Target, the transposase IS200-like domain-containing protein of a Candidatus Uhrbacteria bacterium: MKKYNQPGDVHFSTFRTYKSYPFFKDENCCIIFLKNLEFYRQRYDLKIYGYAILLEHIHQMMRFDMVKYPQLTISKIIQDFKSSVARQIIDYYKSTAARKAGSQEPLLLAAISNLSMEQELHATHRVNKNHKLGLKYRLWQPGFYDFNIYTTKKFYEKLNYIHYNPIKHGLTDNISKYKYCSWKNYELGDHSIFKIDYPED

Starting design, an 80-residue minibinder: MSFLDELDEEIRAVMSSDEDDETKLEKKAKLKFKMLDHIMEKDFNGEKRSKEEEELEEELFEQLGELMEELRRRRKEKEQ

Predicted structure:
């Protein structure tokens, strides 16, 4: 029996940005996301079967070995991953704001405004006193969607759904033009953006 | 009438309209995606899905896969 067909350990997951803000319109955020996906693939010995990075949400499909790692859960993986991505994107925006980014200024200002909504409230009161800078930045909406995949049929149904998502959301009329999606890995053998793991036949 | 029942009614109206077949299929797919998004929203809210909702979710993924393949086929034919 092939490992990726093991019951209960193939997950189709979806998670959303805070208030659906389109952070991933910025390609640097996509790059940070994919660097972290590779890092956690190695950290947790994951198989990454597919992904799509939309402007305000992510679809991905992955597997980990529940027999070898009985204490590991999809919730732990997603929580750690989301936390690390958020920290790095927030740091990216903080450093970019300090350097006054050029042609992306309107998008950066919108991103800072969303990230610092709670900070804006504290900043109003902070003018007189600066005792507590426990500013919270939120990249992600809490929670995530999870679907356990038990069959090859359901695997490809979810993979096809992932690959259609950029068209569903009007981001392209031709999926071959969409950069941050695993369609090219499967259809063209193109791993230049991110290397995926193929299900074993 | 539930939100899902309203979407089913709208699908029936689309399919009986005078629009061309490709436009009907595109609108049908958009409405079925809305149904799926509605069911998926429960996981984001930590709500438990009913057995009926789980069954509908599975049906929607299958139906959308068939629709997406048919739409891809039609667009390929137009490009040739």
């Amino acid at each position: 029996m092939k490992k990726y067909n093991q019951p209960g350990d193939v997950h189709f997951s979806t998670f959303r940005t805070y208030k659906s803000y389109p952070f991933f319109k910025d390609e640097n955020c996509c790059i940070i996301f994919l660097k972290n996906l590779e890092f956690y693939r190695q950290r947790y010995d994951l198989k990454i079967y597919g992904y799509a990075i939309l402007l305000e949400h992510i679809h991905q499909m992955m597997r980990f070995d529940m027999v070898k790692y009985p204490q590991l859960t999809i919730s732990k993986i997603i929580q750690d991953f989301k936390s690390s991505v958020a920290r790095q994107i927030i740091d990216y925006y903080k450093s970019t704001a300090a350097r006054k980014a050029g042609s992306q200024e309107p998008l950066l200002l919108a991103a800072i405004s969303n990230l610092s909504m709670e900070q804006e409230l504290h900043a109003t009161h902070r003018v007189n006193k600066n005792h507590k800078l426990g500013l919270k930045y939120r990249l992600w909406q809490p929670g995530f969607y999870d679907f356990n995949i038990y069959t090859t049929k359901k695997f490809y149904e979810k993979l096809n759904y992932i690959h259609y998502n950029p068209i569903k959301h009007g981001l392209t009329d031709n999926i071959s033009k969409y950069k941050y999606c695993s369609w090219k890995n499967y259809e063209l053998g193109d791993h230049s953006i991110f290397k995926i793991d193929y299900p074993e036949d | 009438m539930s939100f899902l029942d309203e979407l089913d009614e709208e699908i029936r109206a689309v399919m009986s309209s005078d629009e061309d077949d490709e436009t009907k299929l595109e609108k049908k797919a958009k409405l079925k995606f809305k149904m799926l998004d509605h069911i998926m929203e429960k996981d984001f809210n930590g709500e438990k899905r009913s057995k009926e909702e789980e069954e509908l979710e599975e049906e929607l993924f299958e139906q959308l896969g068939e629709l997406m393949e048919e739409l891809r086929r039609r667009r390929k034919e137009k490009e040739q």

The target site combines strand residues (F12, T14, R16, Y145, F147) with a helical stretch from K153 to K168 that is rich in lysine and tyrosine. The binder meets it with helix 2, including F33 through F44, and helix 3, including E57 through M68. All structures and binding outcomes come from computed models of the complex, not from measurement. Each trial modifies the best design so far, called the reference, and every substitution is in the binder.

## Trial 1: R49K

R49K changes a loop arginine that grazes target Y145 and D146. After the substitution, the binder is predicted to bind tighter, and R49K is carried forward. K49 only brushes Y145, while binder E62 gains contact with target E157. These small shifts do not clearly explain the gain.

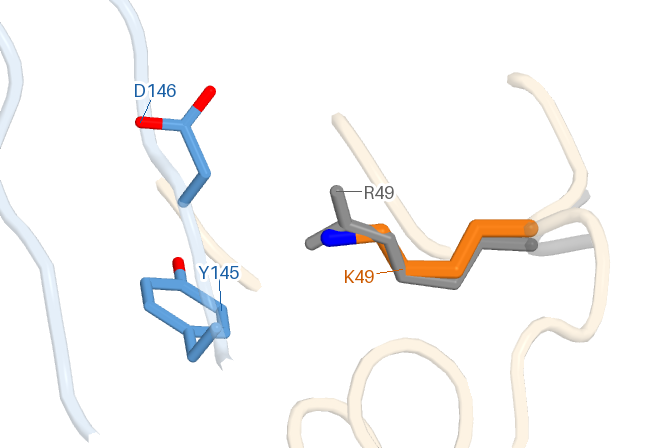
R49K beside target Y145 and D146, with the old side chain gray, the new one orange and target residues blue. Dashes in these pictures mark polar contacts in a single prediction; some don't hold up in repeat predictions, and the text doesn't count them.

## Trial 2: F33A, K49N

F33A removes a helix 2 ring lying against target Y161 and K168, and K49N replaces the loop lysine near target Y145. Predicted binding versus the reference is far weaker. A33 reaches only K168, and N49 makes no stable contact. Lost aromatic packing is a plausible cause, although the substitutions are not separated.

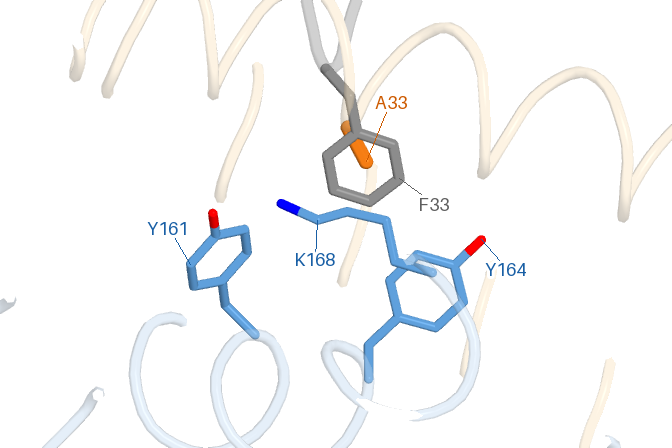
F33A with target Y161, Y164 and K168.

## Trial 3: F33M, M68I, R75K

F33M replaces the same ring. On helix 3, M68I alters a contact with target Y164, and R75K changes a residue with no stable partner. In this variant, modelled recognition of the target is poorer than in the reference. M33 touches target Y161, Y164 and K168, I68 stays on Y164, and K75 hydrogen-bonds to the backbone of target D173. The contacts show no obvious defect, but flexible methionine may fit less well than a ring.

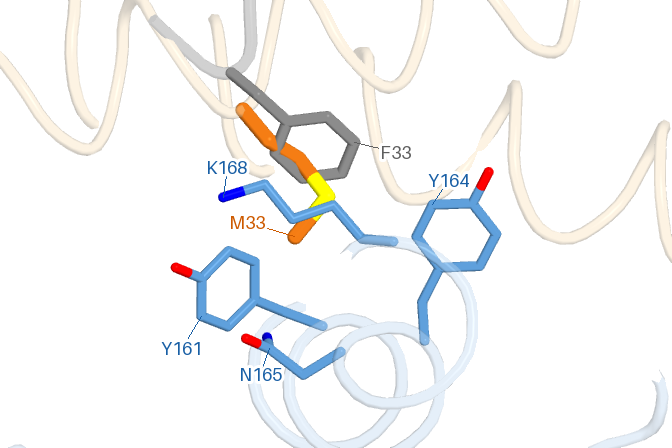
F33M among target Y161, Y164, N165 and K168.

## Trial 4: F44E, K78R

F44E replaces a helix 2 ring resting on target T14, R16, F144 and Y145, while K78R changes a helix 3 residue without lasting contact. Benchmarked against the reference, the variant ranks higher for predicted binding, and both substitutions are kept. E44 lies against R16 and Y145 and forms a salt bridge with R16, which binder E41 gives up. Since R78 remains unengaged, the new charge pair is the likelier explanation.

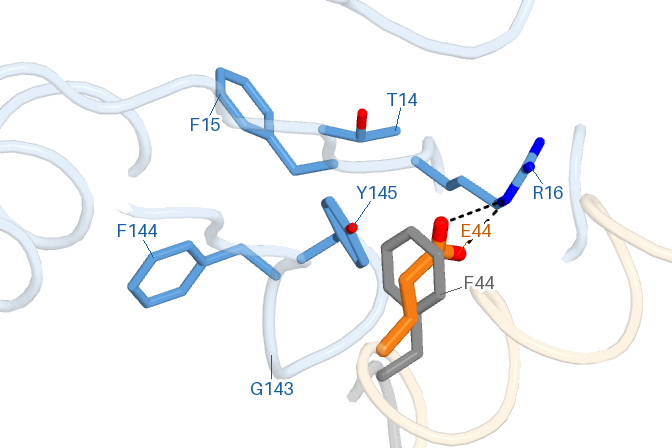
F44E with target residues including T14, R16, F144 and Y145.

## Trial 5: L36F, M40F

L36F and M40F enlarge helix 2 residues that touch target Y161 and Y145, respectively. After these substitutions, the binder is expected to bind far more loosely than the reference. The model cannot place it reliably, so new contacts are unknown. One or both rings may be too bulky for the available space.

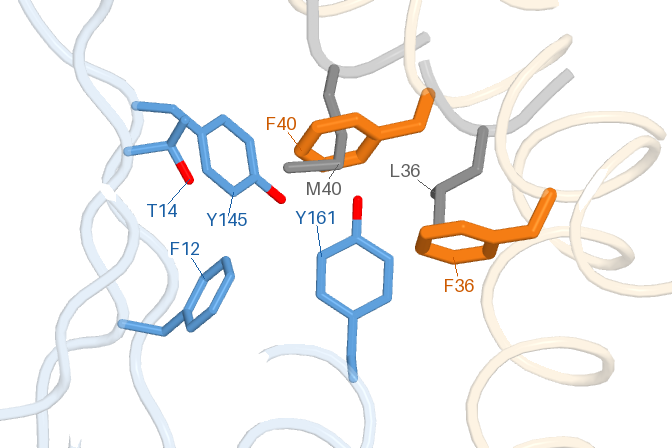
M40F and L36F with target F12, T14, Y145 and Y161.

## Trial 6: E44Y, E58Y

E44Y replaces the glutamate paired with target R16. E58Y replaces one on helix 3 that touches target F147 and pairs with K154. Against the reference, computed binding is much weaker. Y44 covers target T14, R16, F144 and Y145, and Y58 contacts F147 and K154, with a backbone hydrogen bond to the latter. Both positions lose their salt bridges, which probably outweighs the added packing, even though binder E41 again pairs with R16.

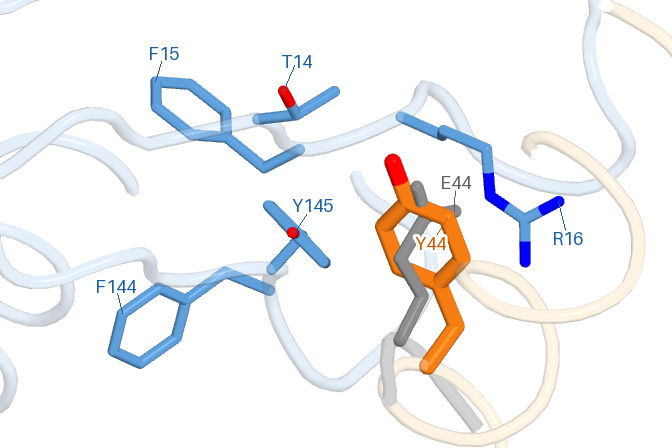
E44Y beside target T14, F15, R16, F144 and Y145.

## Trial 7: E57L, F61Y

On helix 3, E57L replaces a hydrogen-bond partner of target Y145, and F61Y adds a hydroxyl to a ring set among target F12, K158 and Y161. Predicted recognition in this variant is far poorer than in the reference, and no dependable binding arrangement emerges. Leucine cannot supply the hydrogen bond, and the hydroxyl may be costly to bury; either could be responsible.

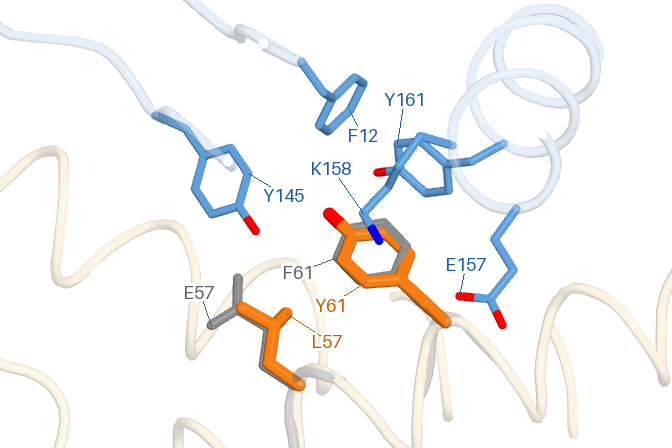
F61Y and E57L, overlaid on the earlier design's pose, with target F12, Y145, K158 and Y161.

## Trial 8: F33M

F33M alone replaces the ring that now contacts target Y161, Y164 and K168. Compared with the reference, the variant ranks far lower for predicted binding. M33 keeps those partners and adds N165, and binder D37 and M40 also gain contacts, so the contact pattern does not explain the loss. This isolated substitution suggests that the ring's shape and rigidity matter beside the target tyrosines.

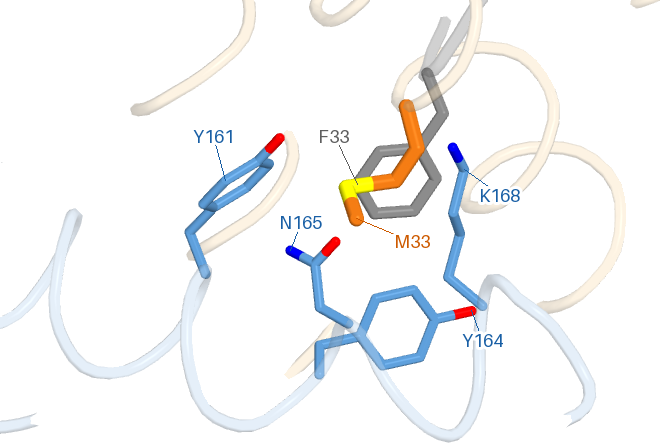
F33M beside target Y161, Y164, N165 and K168.

## Trial 9: F33K, M40F

F33K puts a charge where the ring meets target Y161, Y164 and K168, and M40F enlarges the residue on target Y145. After both changes, the binder is predicted to bind much more loosely than the reference. Its placement is uncertain. Repulsion from K168 and crowding at position 40 are both possible causes.

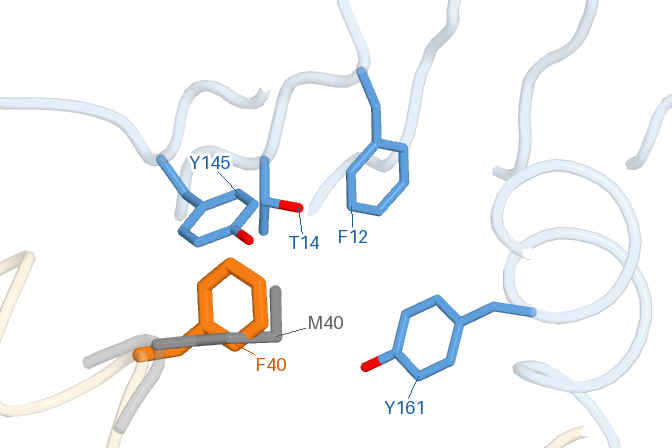
M40F, superimposed on the earlier design's pose, with target F12, T14, Y145 and Y161.

## Trial 10: L36R, E44W, E57V

L36R changes the leucine against target Y161, E44W the glutamate paired with target R16, and E57V the hydrogen-bond partner of target Y145. Modelled binding relative to the reference is far weaker. The binder docks differently: R36 engages target N160 and E187, W44 lies on target Y164 and K168, and V57 has no lasting partner. Removing several anchors together probably undermines the original arrangement.

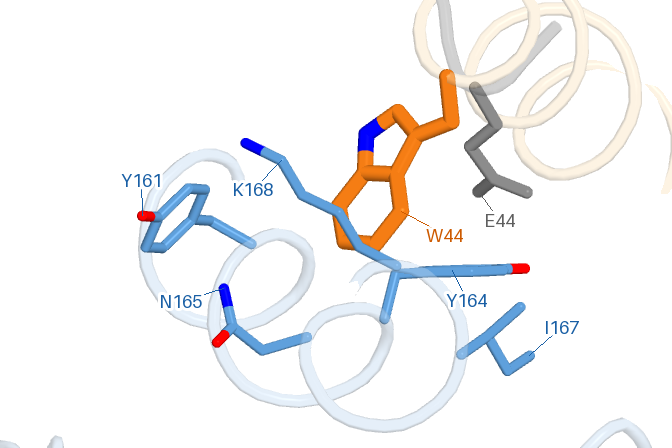
E44W, with the old binder laid onto the new pose, near target Y161, Y164 and K168.

## Trial 11: G65S, M68I

On helix 3, G65S adds a side chain where glycine has no stable contact, and M68I replaces the methionine on target Y164. In this variant, predicted recognition improves over the reference, and both substitutions are retained. S65 touches target E157 and hydrogen-bonds to target N160, as binder E69 now also does, while I68 stays on Y164. The bonds to N160 may contribute, as may serine's greater helix propensity than glycine, but neither substitution is tested alone.

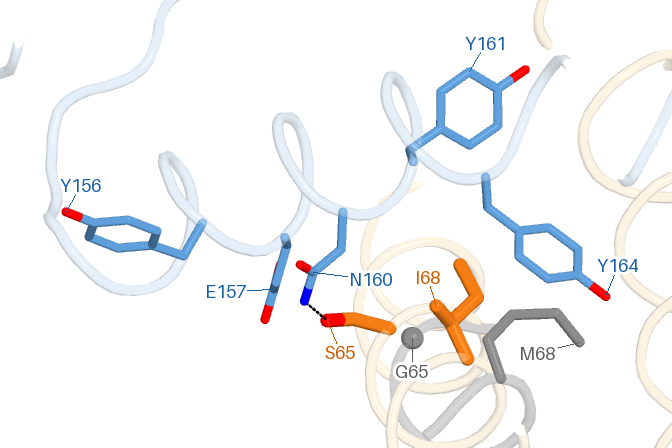
M68I and G65S with target E157, N160, Y161 and Y164.

## Trial 12: K34D, L36I, E41M

On helix 2, K34D and E41M replace residues currently without stable partners, and L36I reshapes the contact with target Y161. Benchmarked against the reference, the variant ranks higher for computed binding and becomes the new reference. D34 takes over the salt bridge to target K168 from binder D37, I36 stays on Y161, and M41 skims target R16. Binder K30 now meets K168 and binder F33 extends to target N165 and H169, although binder R75 loses a hydrogen bond to target D173. Charge reversal near K168 plausibly helps, but its share is unresolved.

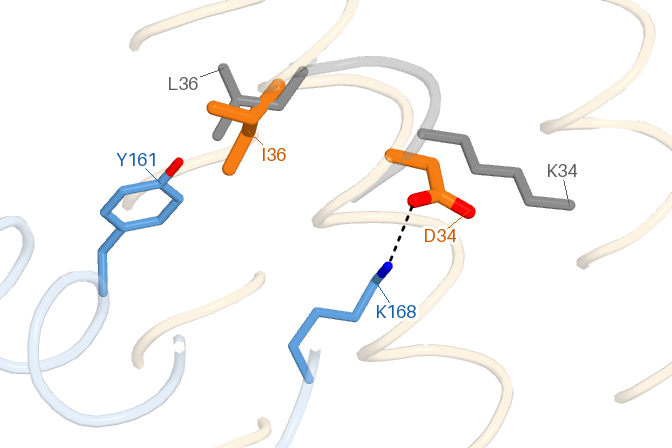
L36I and K34D with target Y161 and K168.

## Trial 13: E44D, S65N

E44D shortens the acid that lies along target R16 and pairs with it. S65N enlarges the serine contacting target E157 and N160. After these substitutions, the binder is expected to bind more loosely than the reference. D44 keeps the salt bridge but loses the packing, N65 preserves serine's contacts, and binder I68 loses contact with N160. Shorter reach at 44 or extra bulk at 65 could account for the decline.

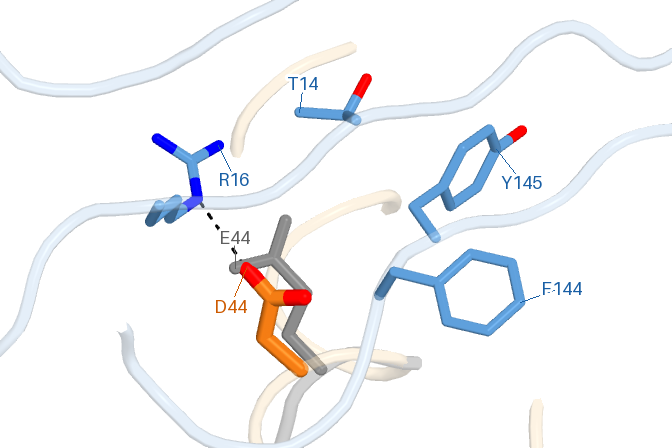
E44D beside target T14, R16, F144 and Y145.

## Trial 14: F33K, L64I, R72Y

F33K replaces the ring surrounded by target Y161, Y164, N165, K168 and H169. On helix 3, L64I alters a contact with Y161 and Y164, and R72Y changes an unengaged residue. Predicted binding versus the reference is far weaker. K33 hydrogen-bonds to N165 and H169, I64 retains both tyrosines, and Y72 grazes target W183. The new polar bonds probably cannot replace aromatic packing, though the other substitutions may contribute.

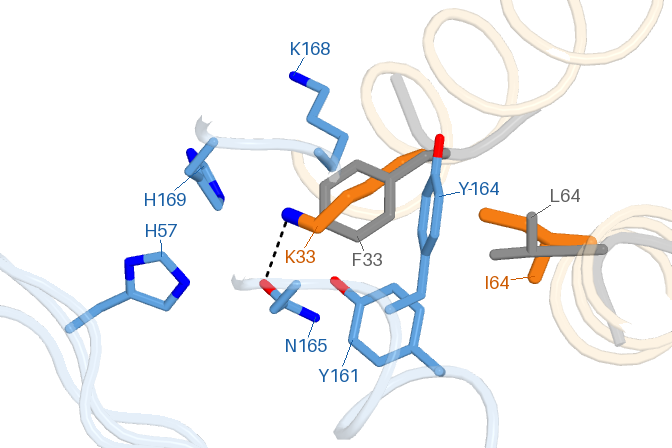
F33K and L64I with target Y161, Y164, N165, K168 and H169.

## Trial 15: E62K

E62K reverses a helix 3 charge that pairs with target K153 but sits against the like-charged target E157. In this variant, modelled recognition is about equal to that of the reference, which is kept. K62 still touches E157 but has no bridge to K153. Lost attraction and relieved repulsion may roughly cancel.

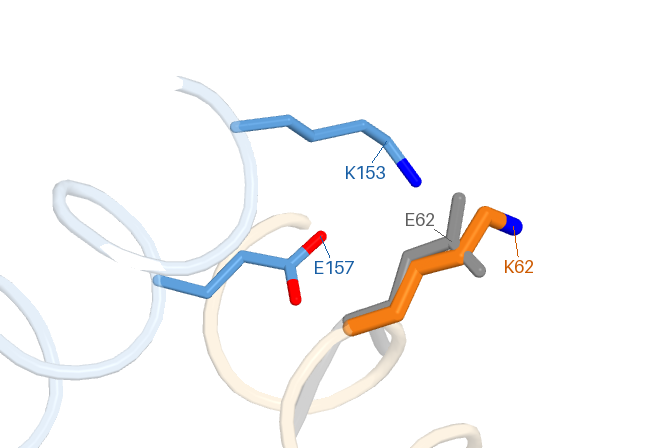
E62K with target K153 and E157.

## Final design and site preferences

The best design overall comes from trial 12: MSFLDELDEEIRAVMSSDEDDETKLEKKAKLKFDMIDHIMMKDENGEKKSKEEEELEEELFEQLSELIEELRRRRKEREQ

It carries K34D, L36I, E41M, F44E, R49K, G65S, M68I and K78R. Its interface is confidently modelled, and its predicted binding is far better than that of the starting design.

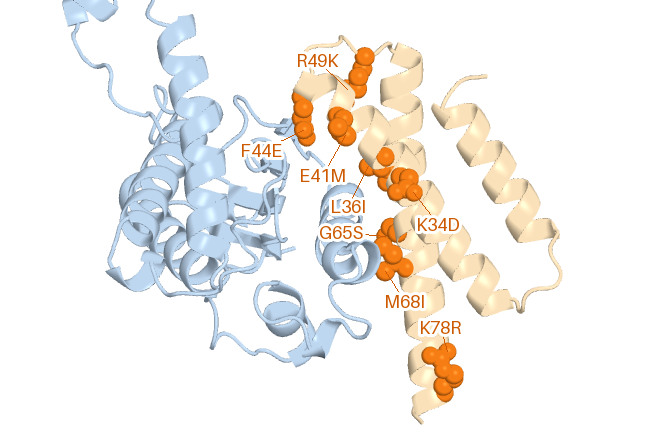
The final complex, with the target pale blue, the binder pale orange and side chains that differ from the start as orange spheres.

The predictions favor a hydrophobic center around target Y161 and Y164. Phenylalanine at binder position 33 has the clearest support, since every variant replacing it fares worse. The favored design also keeps F61 and has aliphatic side chains at 36, 64 and 68, with methionine at 40 against the target strands.

Around this center, the predictions favor acids facing the target's basic residues: binder D34 with K168, E44 with R16, and E58 with K154 and K158. Hydrogen bonds from binder E57 to target Y145, and from binder S65 and E69 to target N160, complete the interface, while position 62 tolerates either charge. These preferences rest mostly on combined substitutions. With that limit, the models advise against losing the ring at 33, adding bulk at 36 and 40, or exchanging the glutamates at 44, 57 and 58 for hydrophobic or aromatic residues.